The target is a MoaD/ThiS family protein from Eubacteriales, a member of a group of small, ubiquitin-like sulfur carriers.

Its sequence is: MMIMVKVPASLSHLTGGKKTIACAGGNIAACLDSLETQFPGIKEKLCDEKGEAFGFINVFVNGENVRYLQGMDTPLREGDEVTIIPAIAGG

The binder is a 118-residue nanobody that starts as: QVQLVESGGGLVQAGGSLRLSCVVSGSVSSDYVMGWYRQAPGKQRELVAAIESDDEPFYVDSVKGRFTISKDNAKKTVYLQMNSLKPEDTADYFCNLGDLDDRGRSVWGQGTQVTVSS

In silico complex, binder last:
């Protein structure tokens, strides 16, 4: 299963300049683990030690924020697009 | 110290257009995201559009094709061009700058009201 992940430009130095990465995984958590396996160090910029996205990180699946879905357990299917946007929730 | 000032809001009829501006003062790091958010009465503040340092834009589905985010680095200004406005777009619009290197610390503007009448 192939999921296309768009990473923030601010983290592109960790991906060798690639902004779109093919990842595996049946849900968001697994997809982020696939990303970390390919680019060690990237997940600590996105998630806390419990595996939850930081409050300043938004994760979208096909344009819908996963916080309105099942969060990190949100299921993924072949061809889904995940977009990671570092943007602060209101303070 | 970074400060953001929004402008360009107002009253407009459905189908109309507005352009919001967000002027940034102070130092901005090389690793940042500028975003426009909106908050309708009784709702949580939500991301509308974002633009990263490499000018790559992002839009939520409800505004794709109608809104365009852009920036002018020389003027230190981020814009939101809003076309084909709908009553559902009525909200207080806020500019945000997020600095990923500063542990996700961010700066908000004070907002500019957009009201779309039918």
């Amino acid at each position: 299963m192939m999921i296309m992940v768009k990473v923030p430009a601010s983290l592109s130095h960790l991906t060798g300049g690639k902004k779109t990465i093919a990842c595996a995984g049946g849900n968001i958590a697994a997809c982020l683990d696939s990303l970390e396996t390919q680019f060690p160090g990237i997940k600590e910029k996105l998630c806390d030690e419990k595996g939850e996205a930081f409050g300043f990180i938004n994760v979208f699946v096909n344009g819908e924020n996963v916080r309105y879905l099942q969060g990190m357990d949100t299921p993924l299917r072949e061809g889904d697009e995940v977009t990671i946007i570092p943007a602060i929730a209101g303070g | 110290q970074v400060q953001l000032v929004e402008s360009g809001g107002g009253l407009v009829q459905a189908g109309g257009s507005l352009r919001l501006s967000c002027v940034v003062s102070g130092s901005v790091s090389s690793d940042y995201v500028m975003g426009w958010y909106r908050q309708a009465p009784g709702k949580q503040r939500e991301l509308v559009a974002a633009i990263e340092s490499d000018d790559e834009p992002f839009y939520v589905d409800s505004v794709k094709g109608r809104f365009t985010i852009s920036k002018d680095n020389a003027k230190k200004t981020v814009y939101l061009q809003m076309n084909s406005l709908k009553p559902e777009d009525t909200a207080d619009y806020f500019c945000n700058l997020g600095d990923l290197d500063d542990r996700g610390r961010s700066v908000w503007g004070q907002g500019t009201q957009v009201t779309v009448s039918s």

The site takes in the target's loop from Val7 to Leu11, a largely hydrophobic surface including Phe56, Phe60, Ile85 and Pro86, and the tail from Ala87 onward, with Lys6 and Lys19 nearby. Residues are numbered sequentially along each chain, not by an antibody scheme. None of these binders has been made or tested, so all structures and binding effects are computed. Each variant is built on and compared with the working design, the best one so far.

Suppose someone mutates Asp101 to Tyr in CDR3: is that an upgrade? Yes, a predicted upgrade. The aspartate has no stable contact, and the tyrosine only grazes the target's Ser10 and His13. Elsewhere, the binder's Glu52 and Glu56 gain salt bridges to the target's Lys19 and Lys6, respectively, and its Asp61 gains a backbone hydrogen bond with the target's Gly63. The benefit may therefore be indirect. Tyr101 joins the working design.

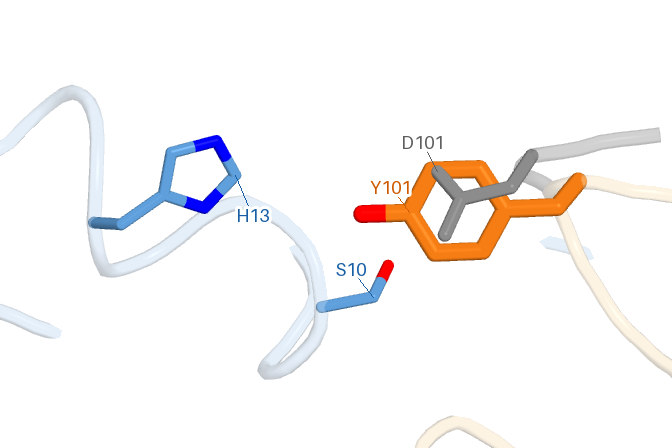
Asp101 to Tyr beside the target's Ser10 and His13, with the old side chain gray, the new one orange and target residues blue. In every panel, a dashed line is a polar contact in that particular model; a bond that most other predictions lack is treated as absent in the text.

With Ser53 changed to Asn in CDR2, is this a poorer binder? Yes, it is predicted to be far poorer. The serine lightly brushes the target's Ala9, and the variant cannot be placed reliably on the target. A larger side chain may not fit this loop, so serine stays.

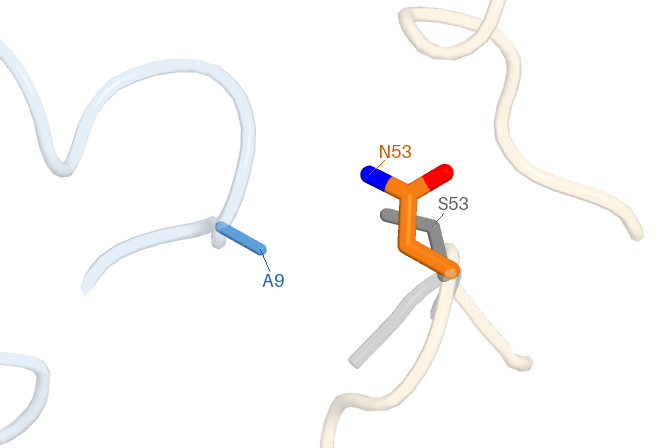
Ser53 to Asn near the target's Ala9.

Would Ser29 to Pro in CDR1 tighten or loosen the grip? Likely neither, as computed. Neither residue keeps contact with the target, and the loop seems to tolerate proline's restricted backbone. The mutation is not kept.

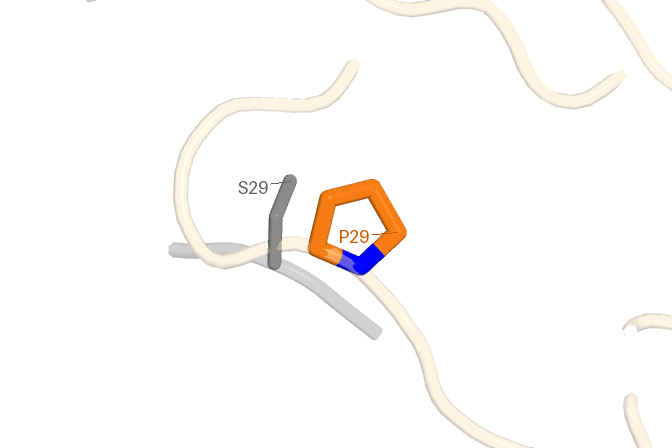
Ser29 to Pro, with no target residue close enough to draw.

Does Asp54 to Trp in CDR2 raise, lower or preserve binding? It lowers predicted binding. The aspartate rests against the target's Ala9, near Lys19, while the tryptophan variant has no dependable modelled complex. Added bulk or the loss of negative charge near a lysine could be responsible. Asp54 remains.

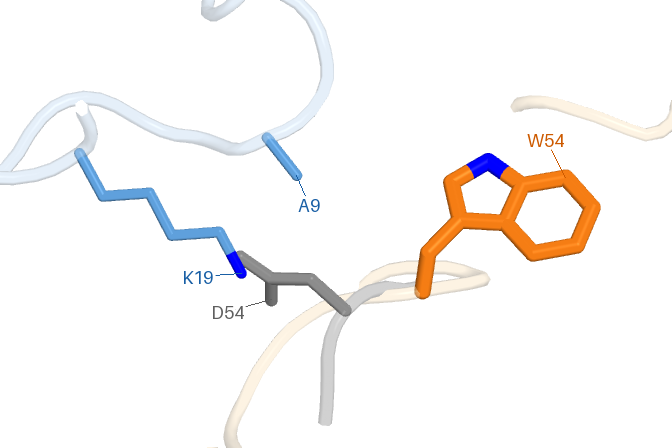
Asp54 to Trp with the target's Ala9 and Lys19.

What does Asp31 to Tyr in CDR1 do to affinity? Computed affinity decreases. The aspartate lies against the target's Ser10, and with tyrosine the binder's placement becomes uncertain. A short polar group may suit that serine better than a large ring. The working design is unchanged.

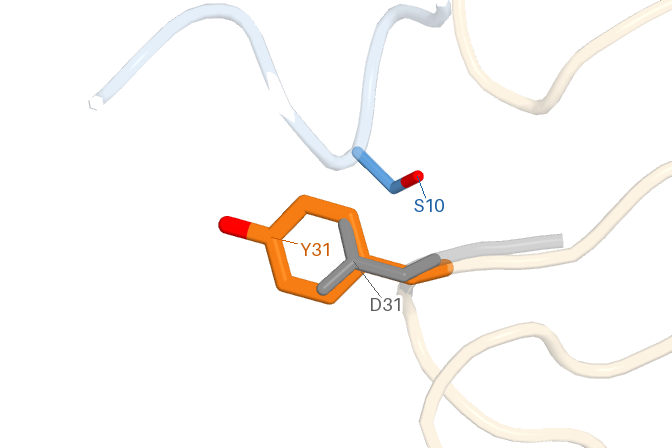
Asp31 to Tyr beside the target's Ser10.

How does Glu52 to Phe in CDR2 affect binding strength? Predicted strength falls. The glutamate touches the target's Pro8 and Ala9, hydrogen-bonds to the Ala9 backbone and pairs with Lys19. A phenyl ring can make neither polar interaction, which may be why no convincing complex emerges. Glu52 is retained.

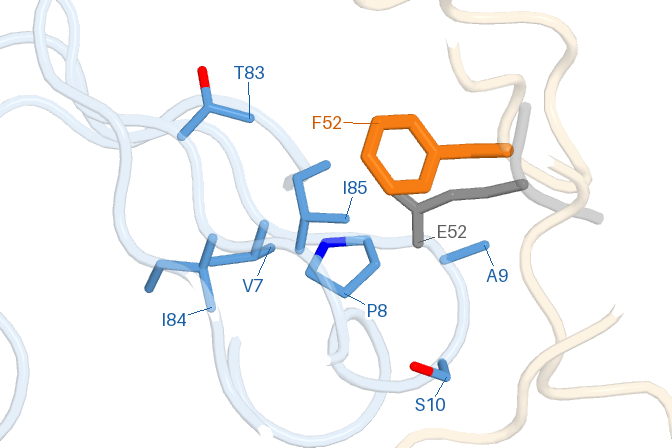
Glu52 to Phe among the target's Val7 to Ser10 and Thr83 to Ile85.

Would Asp31 to Ala in CDR1, with Arg103 to Lys and Ser106 to Glu in CDR3, be an upgrade? No, a large predicted downgrade. The original residues meet the target's Ser10, Phe56 and Ile88, respectively, and the variant's contacts cannot be determined. A charge beside hydrophobic Ile88 might be costly, but no single mutation can be blamed. All three are dropped.

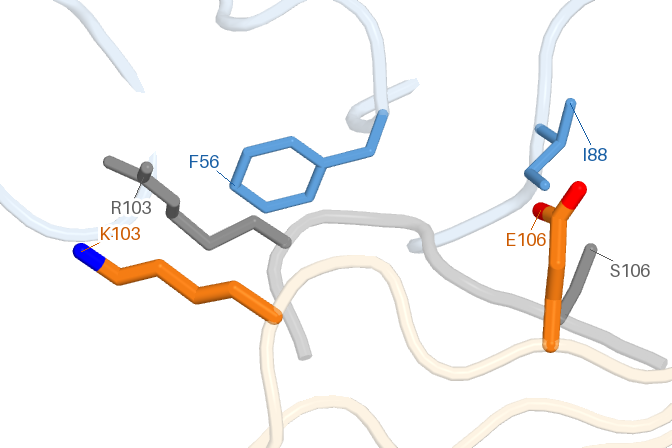
Arg103 to Lys and Ser106 to Glu, overlaid on the earlier design's pose, with the target's Phe56 and Ile88.

Does Phe58 to Gly in CDR2 make a poorer binder? Yes, a much poorer one in the prediction. The ring lies across the target's Phe60, Gly63, Thr83 and Ile85. Glycine removes that nonpolar surface and makes the backbone more flexible, either of which could explain why the variant finds no clear binding position. Phe58 stays.

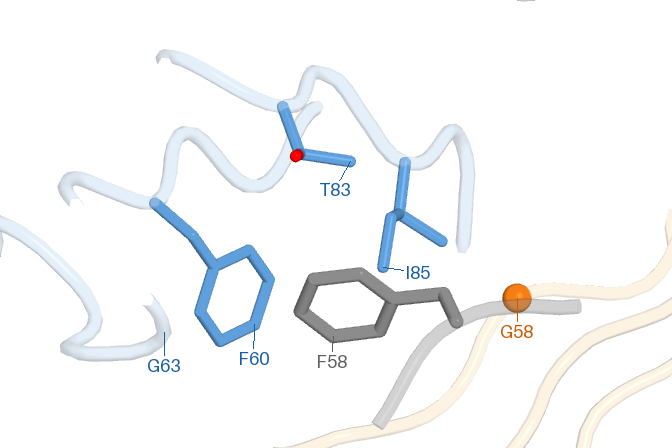
Phe58 to Gly with the target's Phe60, Gly63, Thr83 and Ile85.

Would Ser106 to Tyr in CDR3 tighten the hold or loosen it? Probably neither, by the prediction. Both side chains lean on the target's Ile88, so the ring finds no new partner, while the binder's Glu52 loses touch with the target's Pro8. There appears to be room for bulk but no reward, and serine is kept.

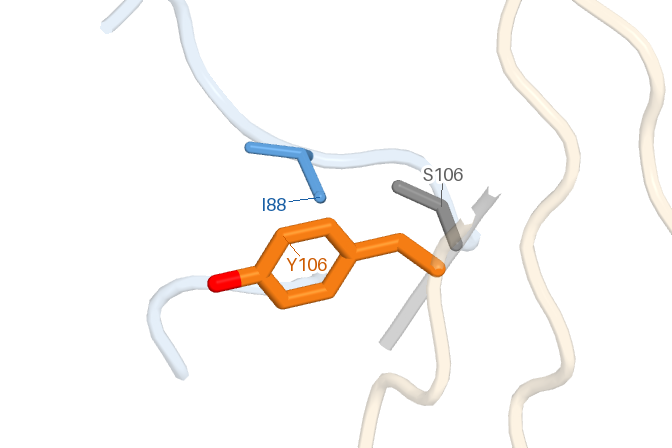
Ser106 to Tyr next to the target's Ile88.

Is binding raised, lowered or preserved by Ser53 to Tyr in CDR2? Modelled binding is lowered. The serine's glancing contact with the target's Ala9 gives way to an uncertain arrangement. Asparagine and tyrosine both fare worse here, suggesting a preference for a small residue, though the penalty does not track size. Ser53 remains.

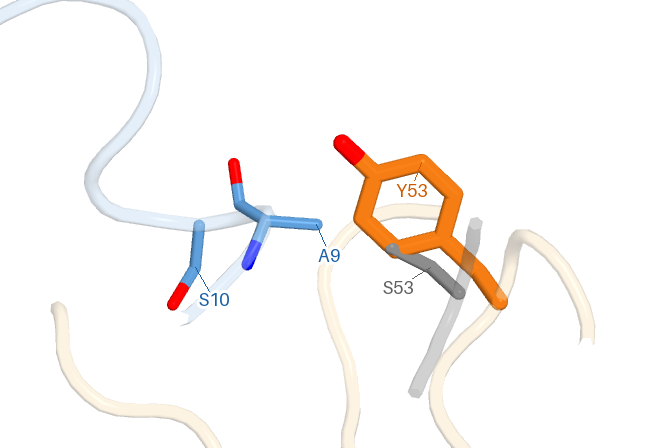
Ser53 to Tyr near the target's Ala9 and Ser10.

What is the effect on affinity of Phe58 to Tyr in CDR2? Predicted affinity drops sharply. Only a hydroxyl is added to the ring that meets the target's Phe60, Gly63, Thr83 and Ile85, yet no trustworthy complex results. The patch may have neither space nor a hydrogen-bond partner for that group. Phenylalanine is retained.

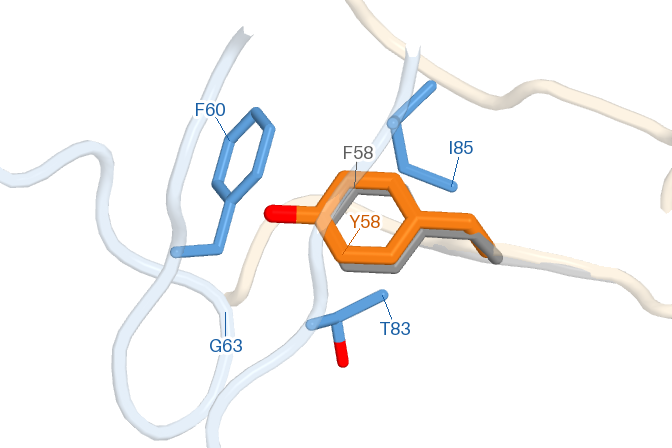
Phe58 to Tyr, overlaid on the earlier design's pose, with the target's Phe60, Gly63, Thr83 and Ile85.

What impact does Ala50 to Pro in CDR2 have on binding strength? Computed strength decreases greatly. The alanine only skims the target's Ile85, and the variant cannot be positioned with confidence. So light a contact hardly explains the loss; proline, lacking a backbone NH, may disturb the strand leading into the loop. Ala50 stays.

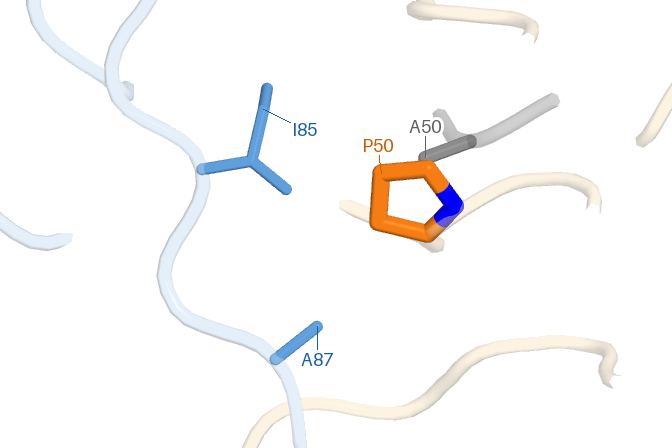
Ala50 to Pro with the target's Ile85 and Ala87.

Suppose CDR3 takes Leu100 to Trp, Arg103 to Glu and Gly104 to Pro together: is that an upgrade? Yes, it is predicted to be. The tryptophan keeps the leucine's contacts with the target's Ser10, Leu11, Phe56, Ile57 and Pro86, and adds Pro8. Glu103 gives up the arginine's contact with the target's Phe56, while Pro104 settles against that ring, which the glycine only brushes. Fuller hydrophobic coverage and a stiffer loop may both help, but the credit cannot be divided. All three enter the working design.

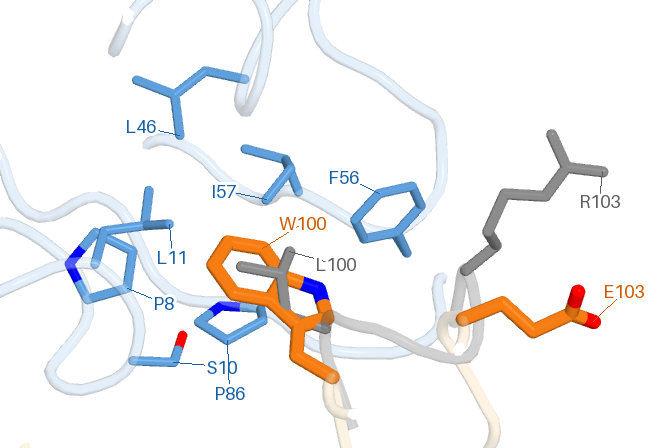
Leu100 to Trp and Arg103 to Glu, with target residues including Pro8, Leu11, Phe56 and Pro86.

With Asp54 changed to Ser in CDR2, does the binder become poorer? Yes, far poorer as modelled. In the working design the aspartate touches the target's Ala9 and forms a salt bridge with Lys19, whereas the variant has no reliable placement. Since both small serine and large tryptophan lose ground, the missing charge is a likelier cause than size. Asp54 is kept.

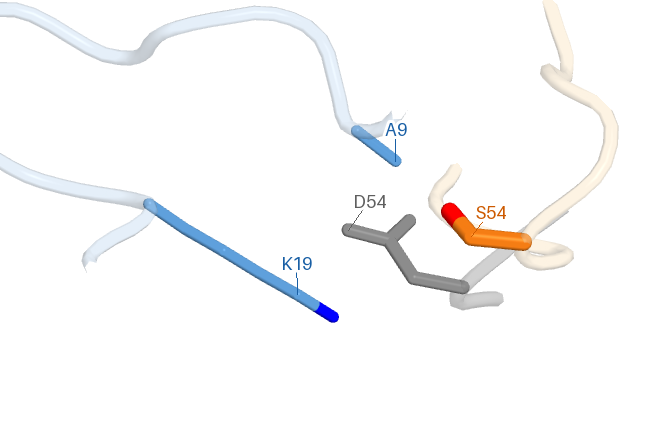
Asp54 to Ser with the target's Ala9 and Lys19.

Does Arg105 to Tyr in CDR3 tighten or loosen the grip? It tightens the predicted grip. Neither residue has a lasting target contact, but the binder's Tyr101 now reaches the target's Leu11 and Lys45 and hydrogen-bonds to the Lys45 backbone. The mutation may reshape the loop so that Tyr101 sits better. Tyr105 is carried forward.

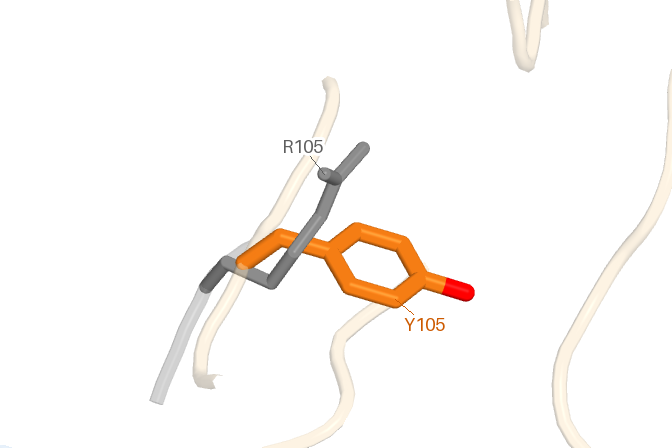
Arg105 to Tyr, with no target residue near enough to show.

Does Gly98 to Thr in CDR3 raise, lower or preserve binding? It is expected to lower it. Unlike the glycine, the threonine contacts the target's Ala87, and the binder's Arg45 picks up the target's Gly90. However, Trp100 leaves the target's Ala87 and Ile88 to touch and hydrogen-bond with Ser10, which Tyr101 no longer reaches. The new contacts seem not to repay the rearrangement of these binder rings. Gly98 remains.

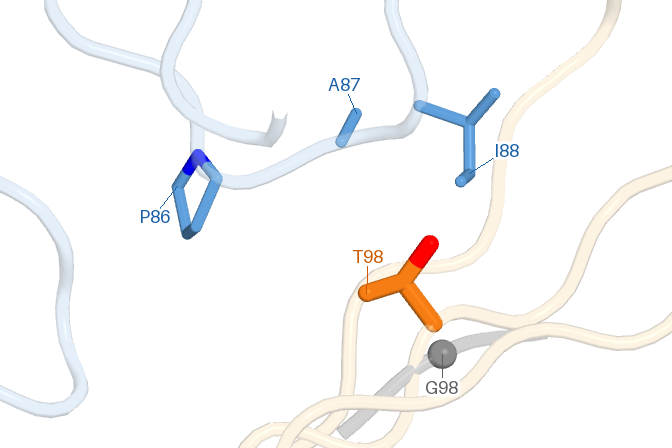
Gly98 to Thr beside the target's Pro86, Ala87 and Ile88.

How does affinity respond to Asp99 to Ser in CDR3? Predicted affinity increases. Neither side chain steadily engages the target, but the binder's framework Arg45 gains a backbone-to-backbone hydrogen bond with the target's terminal Gly91. The contacts do not show how the mutation brings this about. Ser99 is adopted.

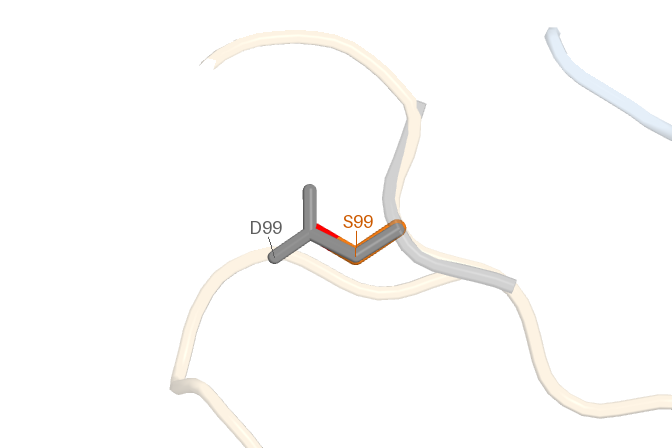
Asp99 to Ser, with no target residue within drawing range.

The best design overall combines Asp99 to Ser, Leu100 to Trp, Asp101 to Tyr, Arg103 to Glu, Gly104 to Pro and Arg105 to Tyr, all in CDR3. It is predicted to bind far better than the start, with a confidently modelled interface.

Its sequence is: QVQLVESGGGLVQAGGSLRLSCVVSGSVSSDYVMGWYRQAPGKQRELVAAIESDDEPFYVDSVKGRFTISKDNAKKTVYLQMNSLKPEDTADYFCNLGSWYDEPYSVWGQGTQVTVSS

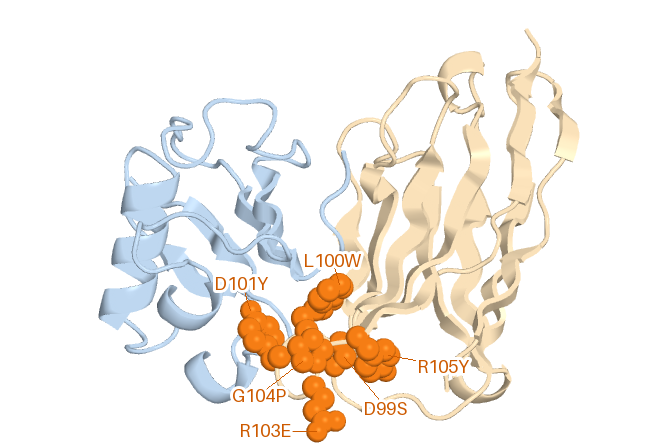
The final complex, with the target pale blue, the binder pale orange and side chains that differ from the start as orange spheres.

What, then, does this target want from a binder? The predictions favor an acidic CDR2, with Glu52 and Asp54 facing the target's Ala9 and Lys19, and Glu56 facing its Lys6. They favor phenylalanine at binder position 58, against the target's Phe60 and Ile85. In CDR3 they favor large aromatics: Trp100, tried only in combination, covers the target's Phe56 and Pro86 to Ile88, while Tyr101 meets its Ser10, Leu11, Lys45 and Phe56. The binder's Ser99 and Tyr105 seem to help indirectly. Its framework also contributes, with Leu47 and Val60 on the target's Phe60, and Tyr37, Gln44, Arg45 and Trp108 along the target's tail.

The predictions disfavor removing the acids at binder positions 52 and 54, deleting or hydroxylating the ring at 58, enlarging Ser53 or Gly98, and placing tyrosine at 31 or proline at 50. Overall, they favor leaving CDR2 intact and refining how CDR3 presents its rings to the target.